# Substitutions in a nanobody modelled against arsenate reductase

Target, arsenate reductase from Alphaproteobacteria: MITLYGIKTCETCRKATRALEEAGREVTVVDLRKDPPTTAFLEALIAAAPDKALNRSSATWRKLPDEEKARAETDLAGLLRDNPTLIKRPVIMDEDGGLYVGWNAETKFALGP

Starting nanobody, numbered sequentially along the chain: QVQLVESGGGSVQAGGSLRLSCAASGKLSSYLWVGWFRQAPGKEREGVAALNNFGGRGYYADSVKGRFTVSLDNAKNTVYLQMNSLKPEDTALYYCAAAGYGSWSSLLRGDVTYWGQGTQVTVSA

Backbone model:
Amino acid sequence: MITLYGIKTCETCRKATRALEEAGREVTVVDLRKDPPTTAFLEALIAAAPDKALNRSSATWRKLPDEEKARAETDLAGLLRDNPTLIKRPVIMDEDGGLYVGWNAETKFALGP
Amino acid sequence: QVQLVESGGGSVQAGGSLRLSCAASGKLSSYLWVGWFRQAPGKEREGVAALNNFGGRGYYADSVKGRFTVSLDNAKNTVYLQMNSLKPEDTALYYCAAAGYGSWSSLLRGDVTYWGQGTQVTVSA
Repeated sequence: MITLYGIKTCETCRKATRALEEAGREVTVVDLRKDPPTTAFLEALIAAAPDKALNRSSATWRKLPDEEKARAETDLAGLLRDNPTLIKRPVIMDEDGGLYVGWNAETKFALGP
Repeated sequence: QVQLVESGGGSVQAGGSLRLSCAASGKLSSYLWVGWFRQAPGKEREGVAALNNFGGRGYYADSVKGRFTVSLDNAKNTVYLQMNSLKPEDTALYYCAAAGYGSWSSLLRGDVTYWGQGTQVTVSA
């Protein structure tokens, strides 16, 4: 059972889910807005992907005041908890407990679609 | 930097139980993996059990499934290994470990960020 963390409006998350299911994998989707991430989740995500966890391309990021953007350096887990749309999506945990961030070539190679 | 210190090792008769503890200087819940490895004399270090902090799921070597349980007490910042129905082949030096990323398979290959110094478990026939 693969677990995919995303949001309802994320087209990349839907593409990734479809690709994994077509490859014969069972996928469970967790909506980060409906099931907000814990601090432990966010800290593990940041530790696993320190350069990828924050989605600097989001409209949410572009609209943040400078003092909130500065939290990316001082309290990234708190910033992501307060602003779930800043979390890079999808976040995928495979059946072996491995954590992958984004639907990129590395993730596709590792998960086999 | 995390320093890991194991305790709770000792000698026990086959069929007995022990609980190992691992105290840490840093927040264990910040690591994707916390768990236990062991090394018997003349053998390679092997993974025993680990907790994935994302989902809270425990992962176990086949040789210990159903007998061992890994858990984390966040308030005490301590990871435990409950060992039941111990066998002489469980005799080993047991290490606490933490990893910031990877999978259960990569942990089994030794891709670990921090190691403890070990606590001895000896199981007599």

All structures and outcomes below were computed rather than measured, with each effect judged from a predicted interface.

## 1. Y59H

The predicted outcome of Y59H, in CDR2, was a less stable complex. Neither the starting nanobody nor this variant could be placed reliably on the target, so no contacts explained the difference. The starting design remained the incumbent.

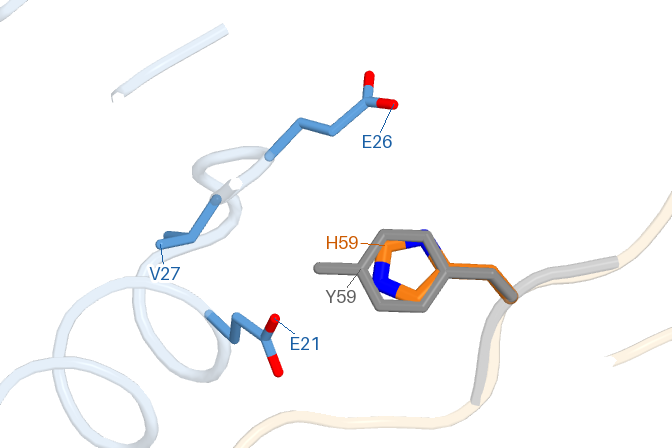
Y59H near target Glu21, Glu26 and Val27, with the old binder laid onto the new pose (old side chain gray, new orange, target residues blue). Each close-up shows one of several predicted models, with close polar atoms joined by dashes; the discussion ignores those that don't recur across predictions.

## 2. F54I and S103T

Under F54I and S103T, the modelled interface became stronger, and a definite binding mode emerged. In CDR2, Ile54 lay against a largely hydrophobic patch formed by target Tyr5, Ala40, Phe41, Met93 and Leu99. In CDR3, Thr103 rested against target Asp96 and hydrogen-bonded to it. Both side chains suited their surroundings, but their contributions could not be separated. This variant became the incumbent.

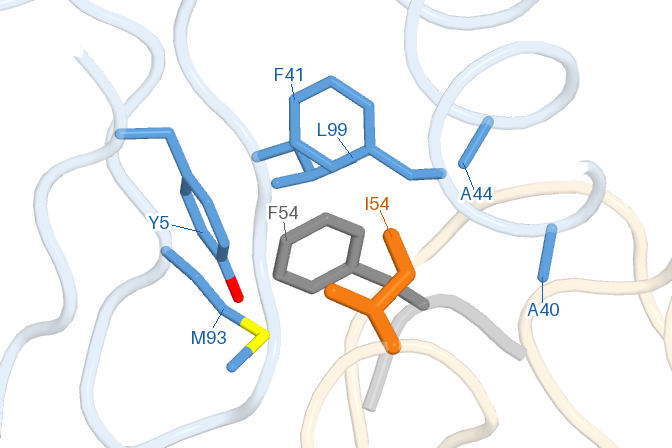
F54I with target Tyr5, Ala40, Phe41, Ala44, Met93 and Leu99.

## 3. Y59D

Bearing Y59D, the binder was predicted to bind far less strongly. Tyr59 had hydrogen-bonded to the backbone of target Glu95 and leaned against Asp96, whereas the aspartate variant had no reliable placement. A short carboxylate probably lacked the reach of tyrosine and was repelled by this acidic loop. Tyr59 was retained.

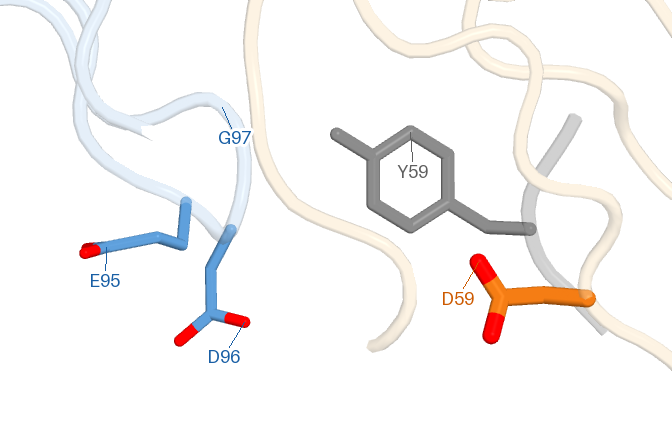
Y59D with target Glu95, Asp96 and Gly97.

## 4. S105F

S105F, in CDR3, was a predicted regression from the incumbent. Ser105 had hydrogen-bonded to target Asp96 through both backbone and side chain; phenylalanine merely lay against it, and the bond from binder Thr103 also disappeared. Binder Lys27 gained a salt bridge to target Glu43, and binder Leu32 reached target Leu99, but these apparently did not repay the lost hydrogen bonds. Ser105 stayed.

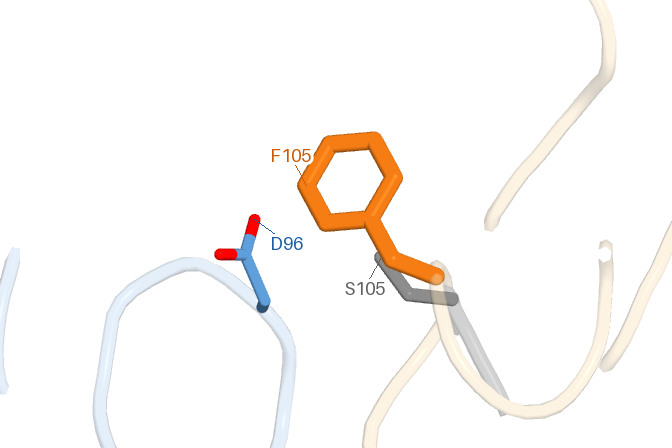
S105F with target Asp96.

## 5. G55V and S105N

When the binder carried G55V and S105N, its predicted affinity fell. Gly55 in CDR2 had grazed target Met93, and Ser105 had hydrogen-bonded to target Asp96, but the variant could not be positioned with confidence. Either the branched valine or the longer asparagine might have been responsible, and neither was kept.

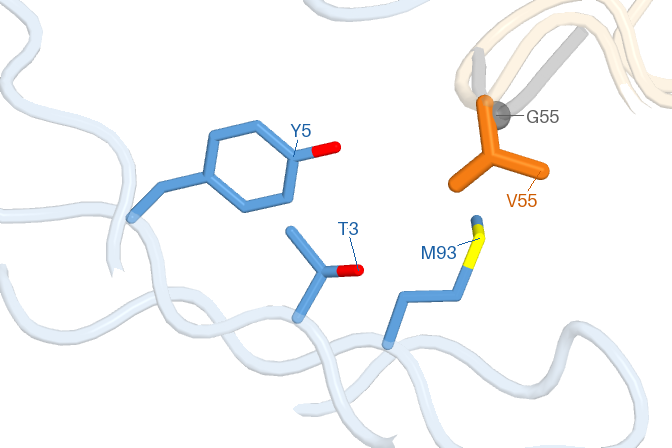
G55V with target Thr3, Tyr5 and Met93.

## 6. L32P

L32P, in CDR1, greatly stabilized the modelled complex. Proline contacted target Ala44 just as leucine had, and the changes lay elsewhere. Binder Ser30 met target Thr39, binder Tyr101 met target Ala47, and binder Arg57 hydrogen-bonded to the backbone of target Glu95, although binder Ile54 lost target Leu99. Because proline restricts the backbone, it may have held CDR1 in a shape that fitted the target helix. The variant became the incumbent.

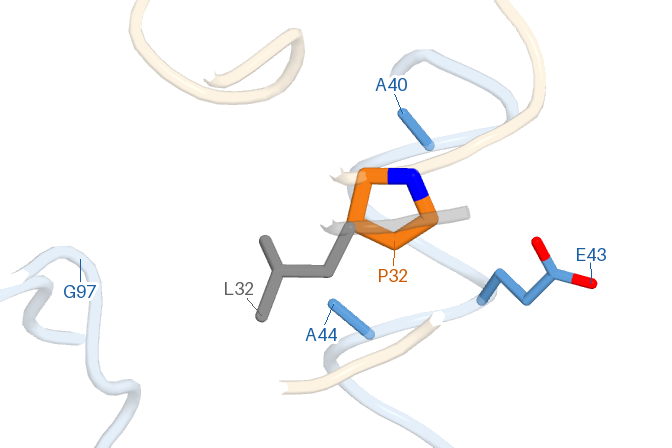
L32P with target Ala40, Glu43, Ala44 and Gly97.

## 7. G100K

Under G100K, in CDR3, the predicted interface was neither appreciably stronger nor weaker. Binder Gly100 had made no consistent contact, and lysine only brushed target Glu43, Ala44 and Ala47, while binder Pro32 gained contact with Glu43. The added positive charge formed no salt bridge, which may explain the lack of benefit. Glycine was retained.

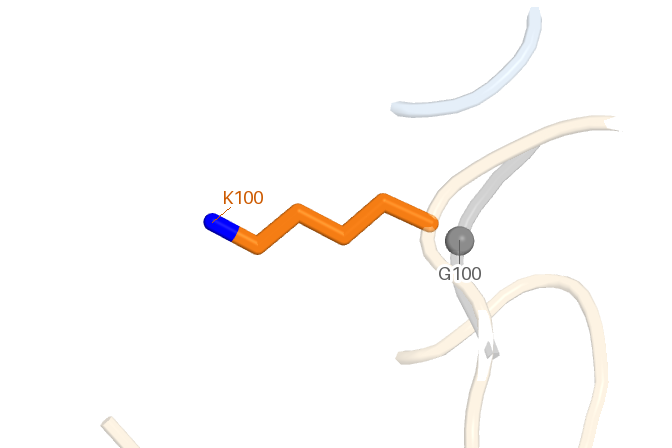
G100K, with no target residue close enough to be drawn.

## 8. Y31A

With Y31A in CDR1, the binder was predicted to bind much less strongly. Tyr31 had only skimmed target Ala40 and Glu43, and alanine made no lasting contact. Binder Ser30, Pro32 and Ile54 lost target Thr39, Ala44 and Tyr5, respectively. In exchange, binder Lys27 formed a salt bridge with target Glu43, and binder Asn52 and Ile54 met target Met93 and Leu99. The rearrangement suggested that the ring supported the loop more than it gripped the target. Tyr31 stayed.

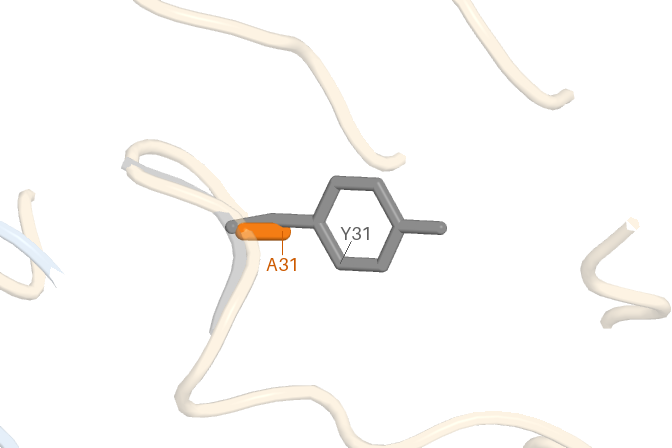
Y31A, with the old binder laid onto the new pose and no target residue close enough to be drawn.

## 9. T103A

T103A ranked below the incumbent in the predictions. Alanine still lay against target Asp96 but had no hydroxyl to reproduce the hydrogen bond of threonine. A side chain able to donate a hydrogen bond therefore seemed preferable beside this acidic loop, and Thr103 was retained.

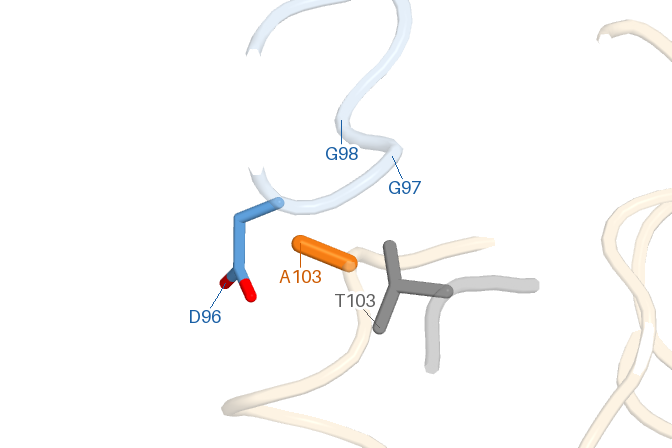
T103A with target Asp96, Gly97 and Gly98.

## 10. Y31F

With Y31F, predicted affinity held roughly steady. Phenylalanine kept the light contact with target Ala40 and lost that with Glu43. Taken with the alanine variant, this suggested that the aromatic ring mattered and the hydroxyl was dispensable. The incumbent kept its tyrosine.

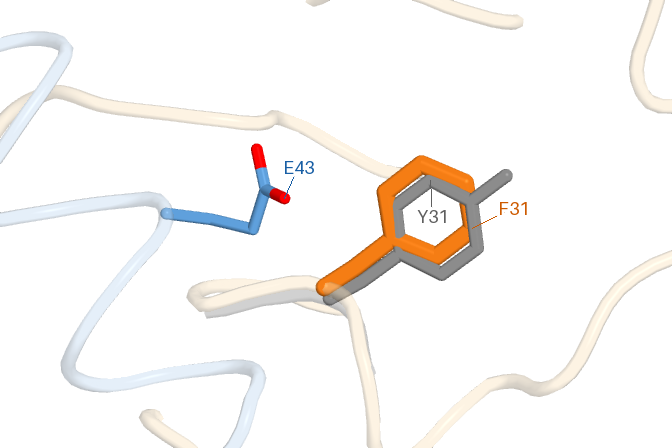
Y31F with target Glu43.

## 11. N52E and Y101G

Together, N52E and Y101G severely destabilized the predicted complex, leaving its arrangement uncertain. Asn52 in CDR2 had lightly touched target Met93 and Gly97, while Tyr101 in CDR3 had covered target Ala44, Ala47, Ala48 and Leu99. Removing that ring plausibly uncovered a hydrophobic surface, but glutamate also brought negative charge near the acidic loop, so the loss could not be assigned to either alone. Both were discarded.

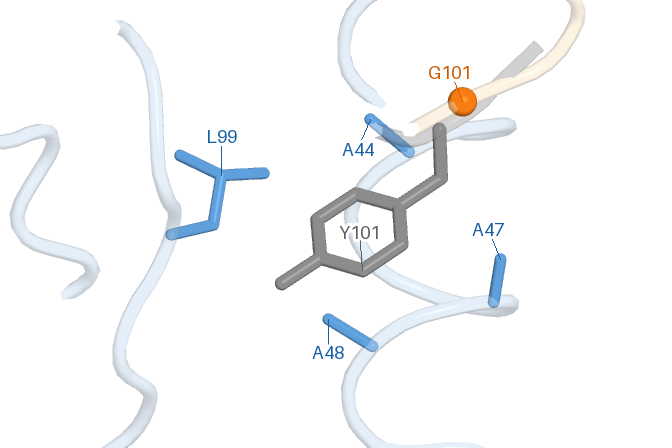
Y101G with target Ala44, Ala47, Ala48 and Leu99, the variant laid onto the earlier design's pose.

## 12. T103R

Under T103R, the computed interface grew stronger. Where threonine had engaged target Asp96, arginine formed a salt bridge with target Asp94, lay along Asp96 and Gly98, and hydrogen-bonded to target Tyr100. Its length and positive charge probably suited the acidic loop. Binder Tyr101 also gained contact with target Gly98 and a hydrogen bond to the Leu99 backbone. Binder Ile54 lost its packing against target Tyr5, and binder Arg57 its bond to target Glu95. The variant became the incumbent.

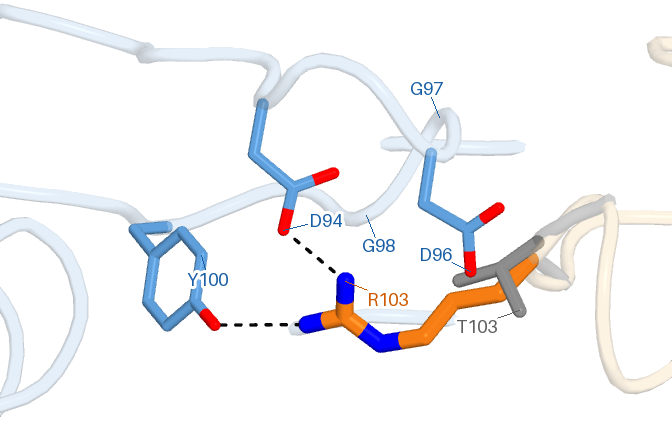
T103R with target Asp94, Asp96, Gly97, Gly98 and Tyr100.

## 13. G100K

Bearing G100K, now alongside Arg103, the binder was predicted to bind less strongly. Lysine again only grazed target Glu43, Ala44 and Ala47. Binder Trp33 gained contact with target Gly97, but binder Ile54 and Tyr101 both lost target Ala44, and Ile54 lost a backbone hydrogen bond to target Tyr5. Lysine thus helped in neither background and here appeared to unsettle other contacts. Glycine stayed.

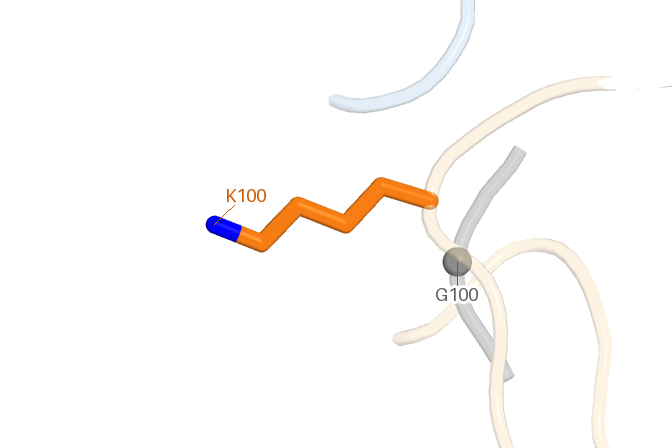
G100K in the Arg103 background, with no target residue near enough to be drawn.

## 14. G55L, G102T and R103T

The combination of G55L, G102T and R103T was a predicted improvement on the incumbent. Gly55 had skimmed target Tyr5 and Met93, whereas leucine nestled against Thr3 and Met93. Thr102, like glycine before it, made only slight contact with target Gly97. Restoring Thr103 gave up the salt bridge and the other arginine contacts, except that with target Asp96. Binder Pro32 gained target Glu43, while binder Ile54 lost target Ala44 and its backbone bond to Tyr5.

The added hydrophobic contact of Leu55 was a plausible source of the gain, but no variant isolated it. All three substitutions were carried forward.

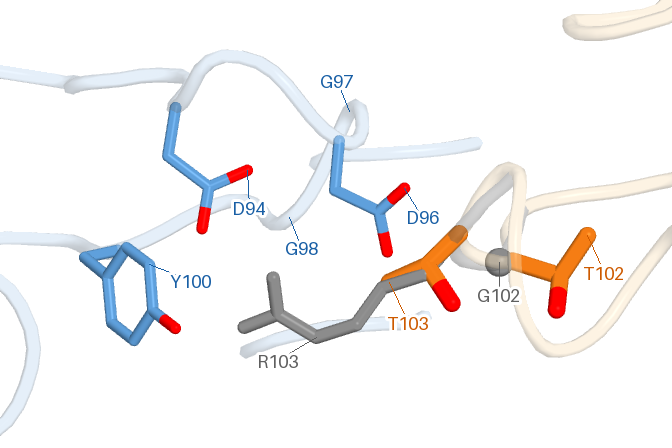
R103T and G102T with target Asp94, Asp96, Gly97, Gly98 and Tyr100.

## 15. I54L

With I54L, predicted affinity fell sharply. Leucine touched the same target residues as isoleucine, Ala40, Phe41 and Met93, yet binder Ser30, Pro32 and Tyr101 lost target Thr39, Glu43 and Ala47, respectively. Moving the branch point of the side chain may have shifted the nanobody against the helix, implying that shape mattered as well as hydrophobicity. Ile54 was retained.

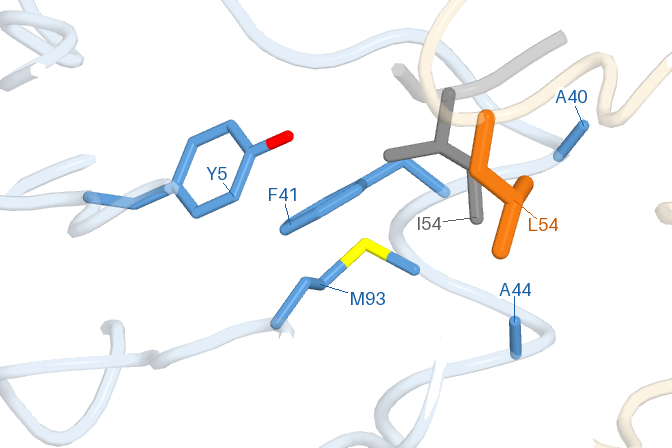
I54L with target Tyr5, Ala40, Phe41, Ala44 and Met93.

## 16. N53Y

N53Y, in CDR2, strongly destabilized the modelled complex. Asn53 had made only glancing contact with target Ala40, and the tyrosine variant had no dependable binding mode. The ring may have crowded the helix or distorted the loop beside binder Ile54, though the contacts could not establish this. Asn53 stayed.

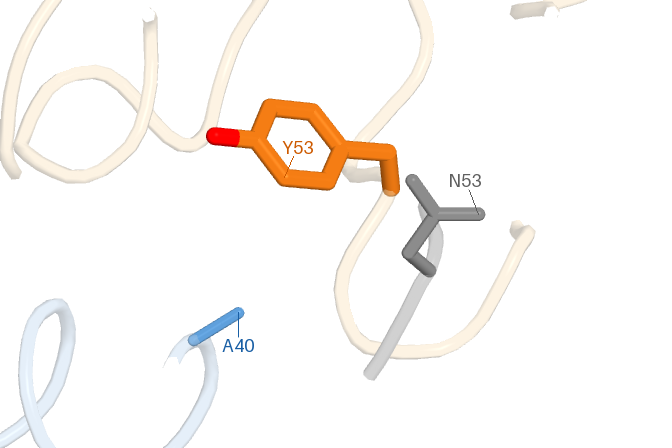
N53Y with target Ala40.

## 17. L55Y

Under L55Y, the predicted interface became much weaker. Leu55 had fitted against target Thr3 and Met93, whereas the tyrosine variant could not be reliably located on the target. The site apparently accommodated a flexible aliphatic side chain more readily than a long, rigid aromatic one. Leu55 was retained.

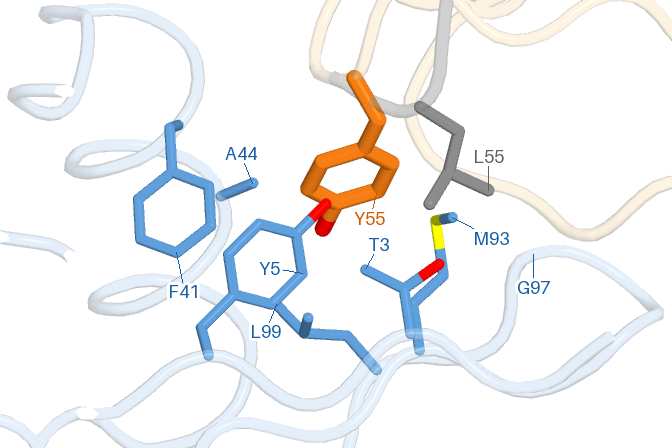
L55Y with target Thr3, Tyr5, Phe41, Ala44, Met93, Gly97 and Leu99.

## Final design and preferences of the target

The best design was variant 14, which differed from the start by L32P, F54I, G55L, G102T and S103T. It ranked far above the starting nanobody and had a confidently predicted interface.

Final sequence: QVQLVESGGGSVQAGGSLRLSCAASGKLSSYPWVGWFRQAPGKEREGVAALNNILGRGYYADSVKGRFTVSLDNAKNTVYLQMNSLKPEDTALYYCAAAGYTTWSSLLRGDVTYWGQGTQVTVSA

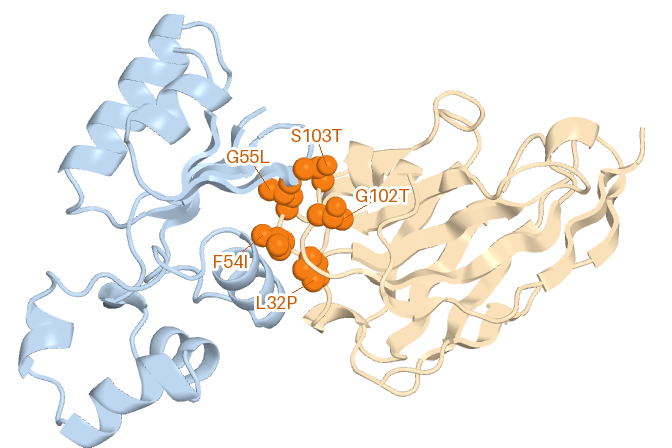
The final complex, with the target pale blue, the binder pale orange and the side chains that differ from the start as orange spheres.

The predictions favored hydrophobic side chains of particular shapes over the target's helix and adjoining strands. Binder Ile54 covered target Ala40, Phe41 and Met93, and binder Leu55 met Thr3 and Met93. Binder Tyr101 spanned target Ala44, Ala47, Ala48, Gly98 and Leu99, with hydrogen bonds to Glu43 and the Leu99 backbone. In CDR1, the models preferred proline at 32 and an aromatic ring at 31, probably to position the loop, with binder Ser30 and Pro32 meeting target Thr39 and Glu43.

At the target's acidic loop, the predictions favored hydrogen-bond donors. Binder Tyr59 bonded to the backbone of target Glu95, while the backbone of binder Trp104 and both backbone and hydroxyl of Ser105 engaged target Asp96. Binder position 103 accepted threonine or arginine, with arginine ahead in the direct comparison.

The predictions argued against aspartate at binder position 59, phenylalanine at 105, alanine at 31 or 103, leucine at 54 and tyrosine at 53 or 55, and found no advantage in lysine at 100.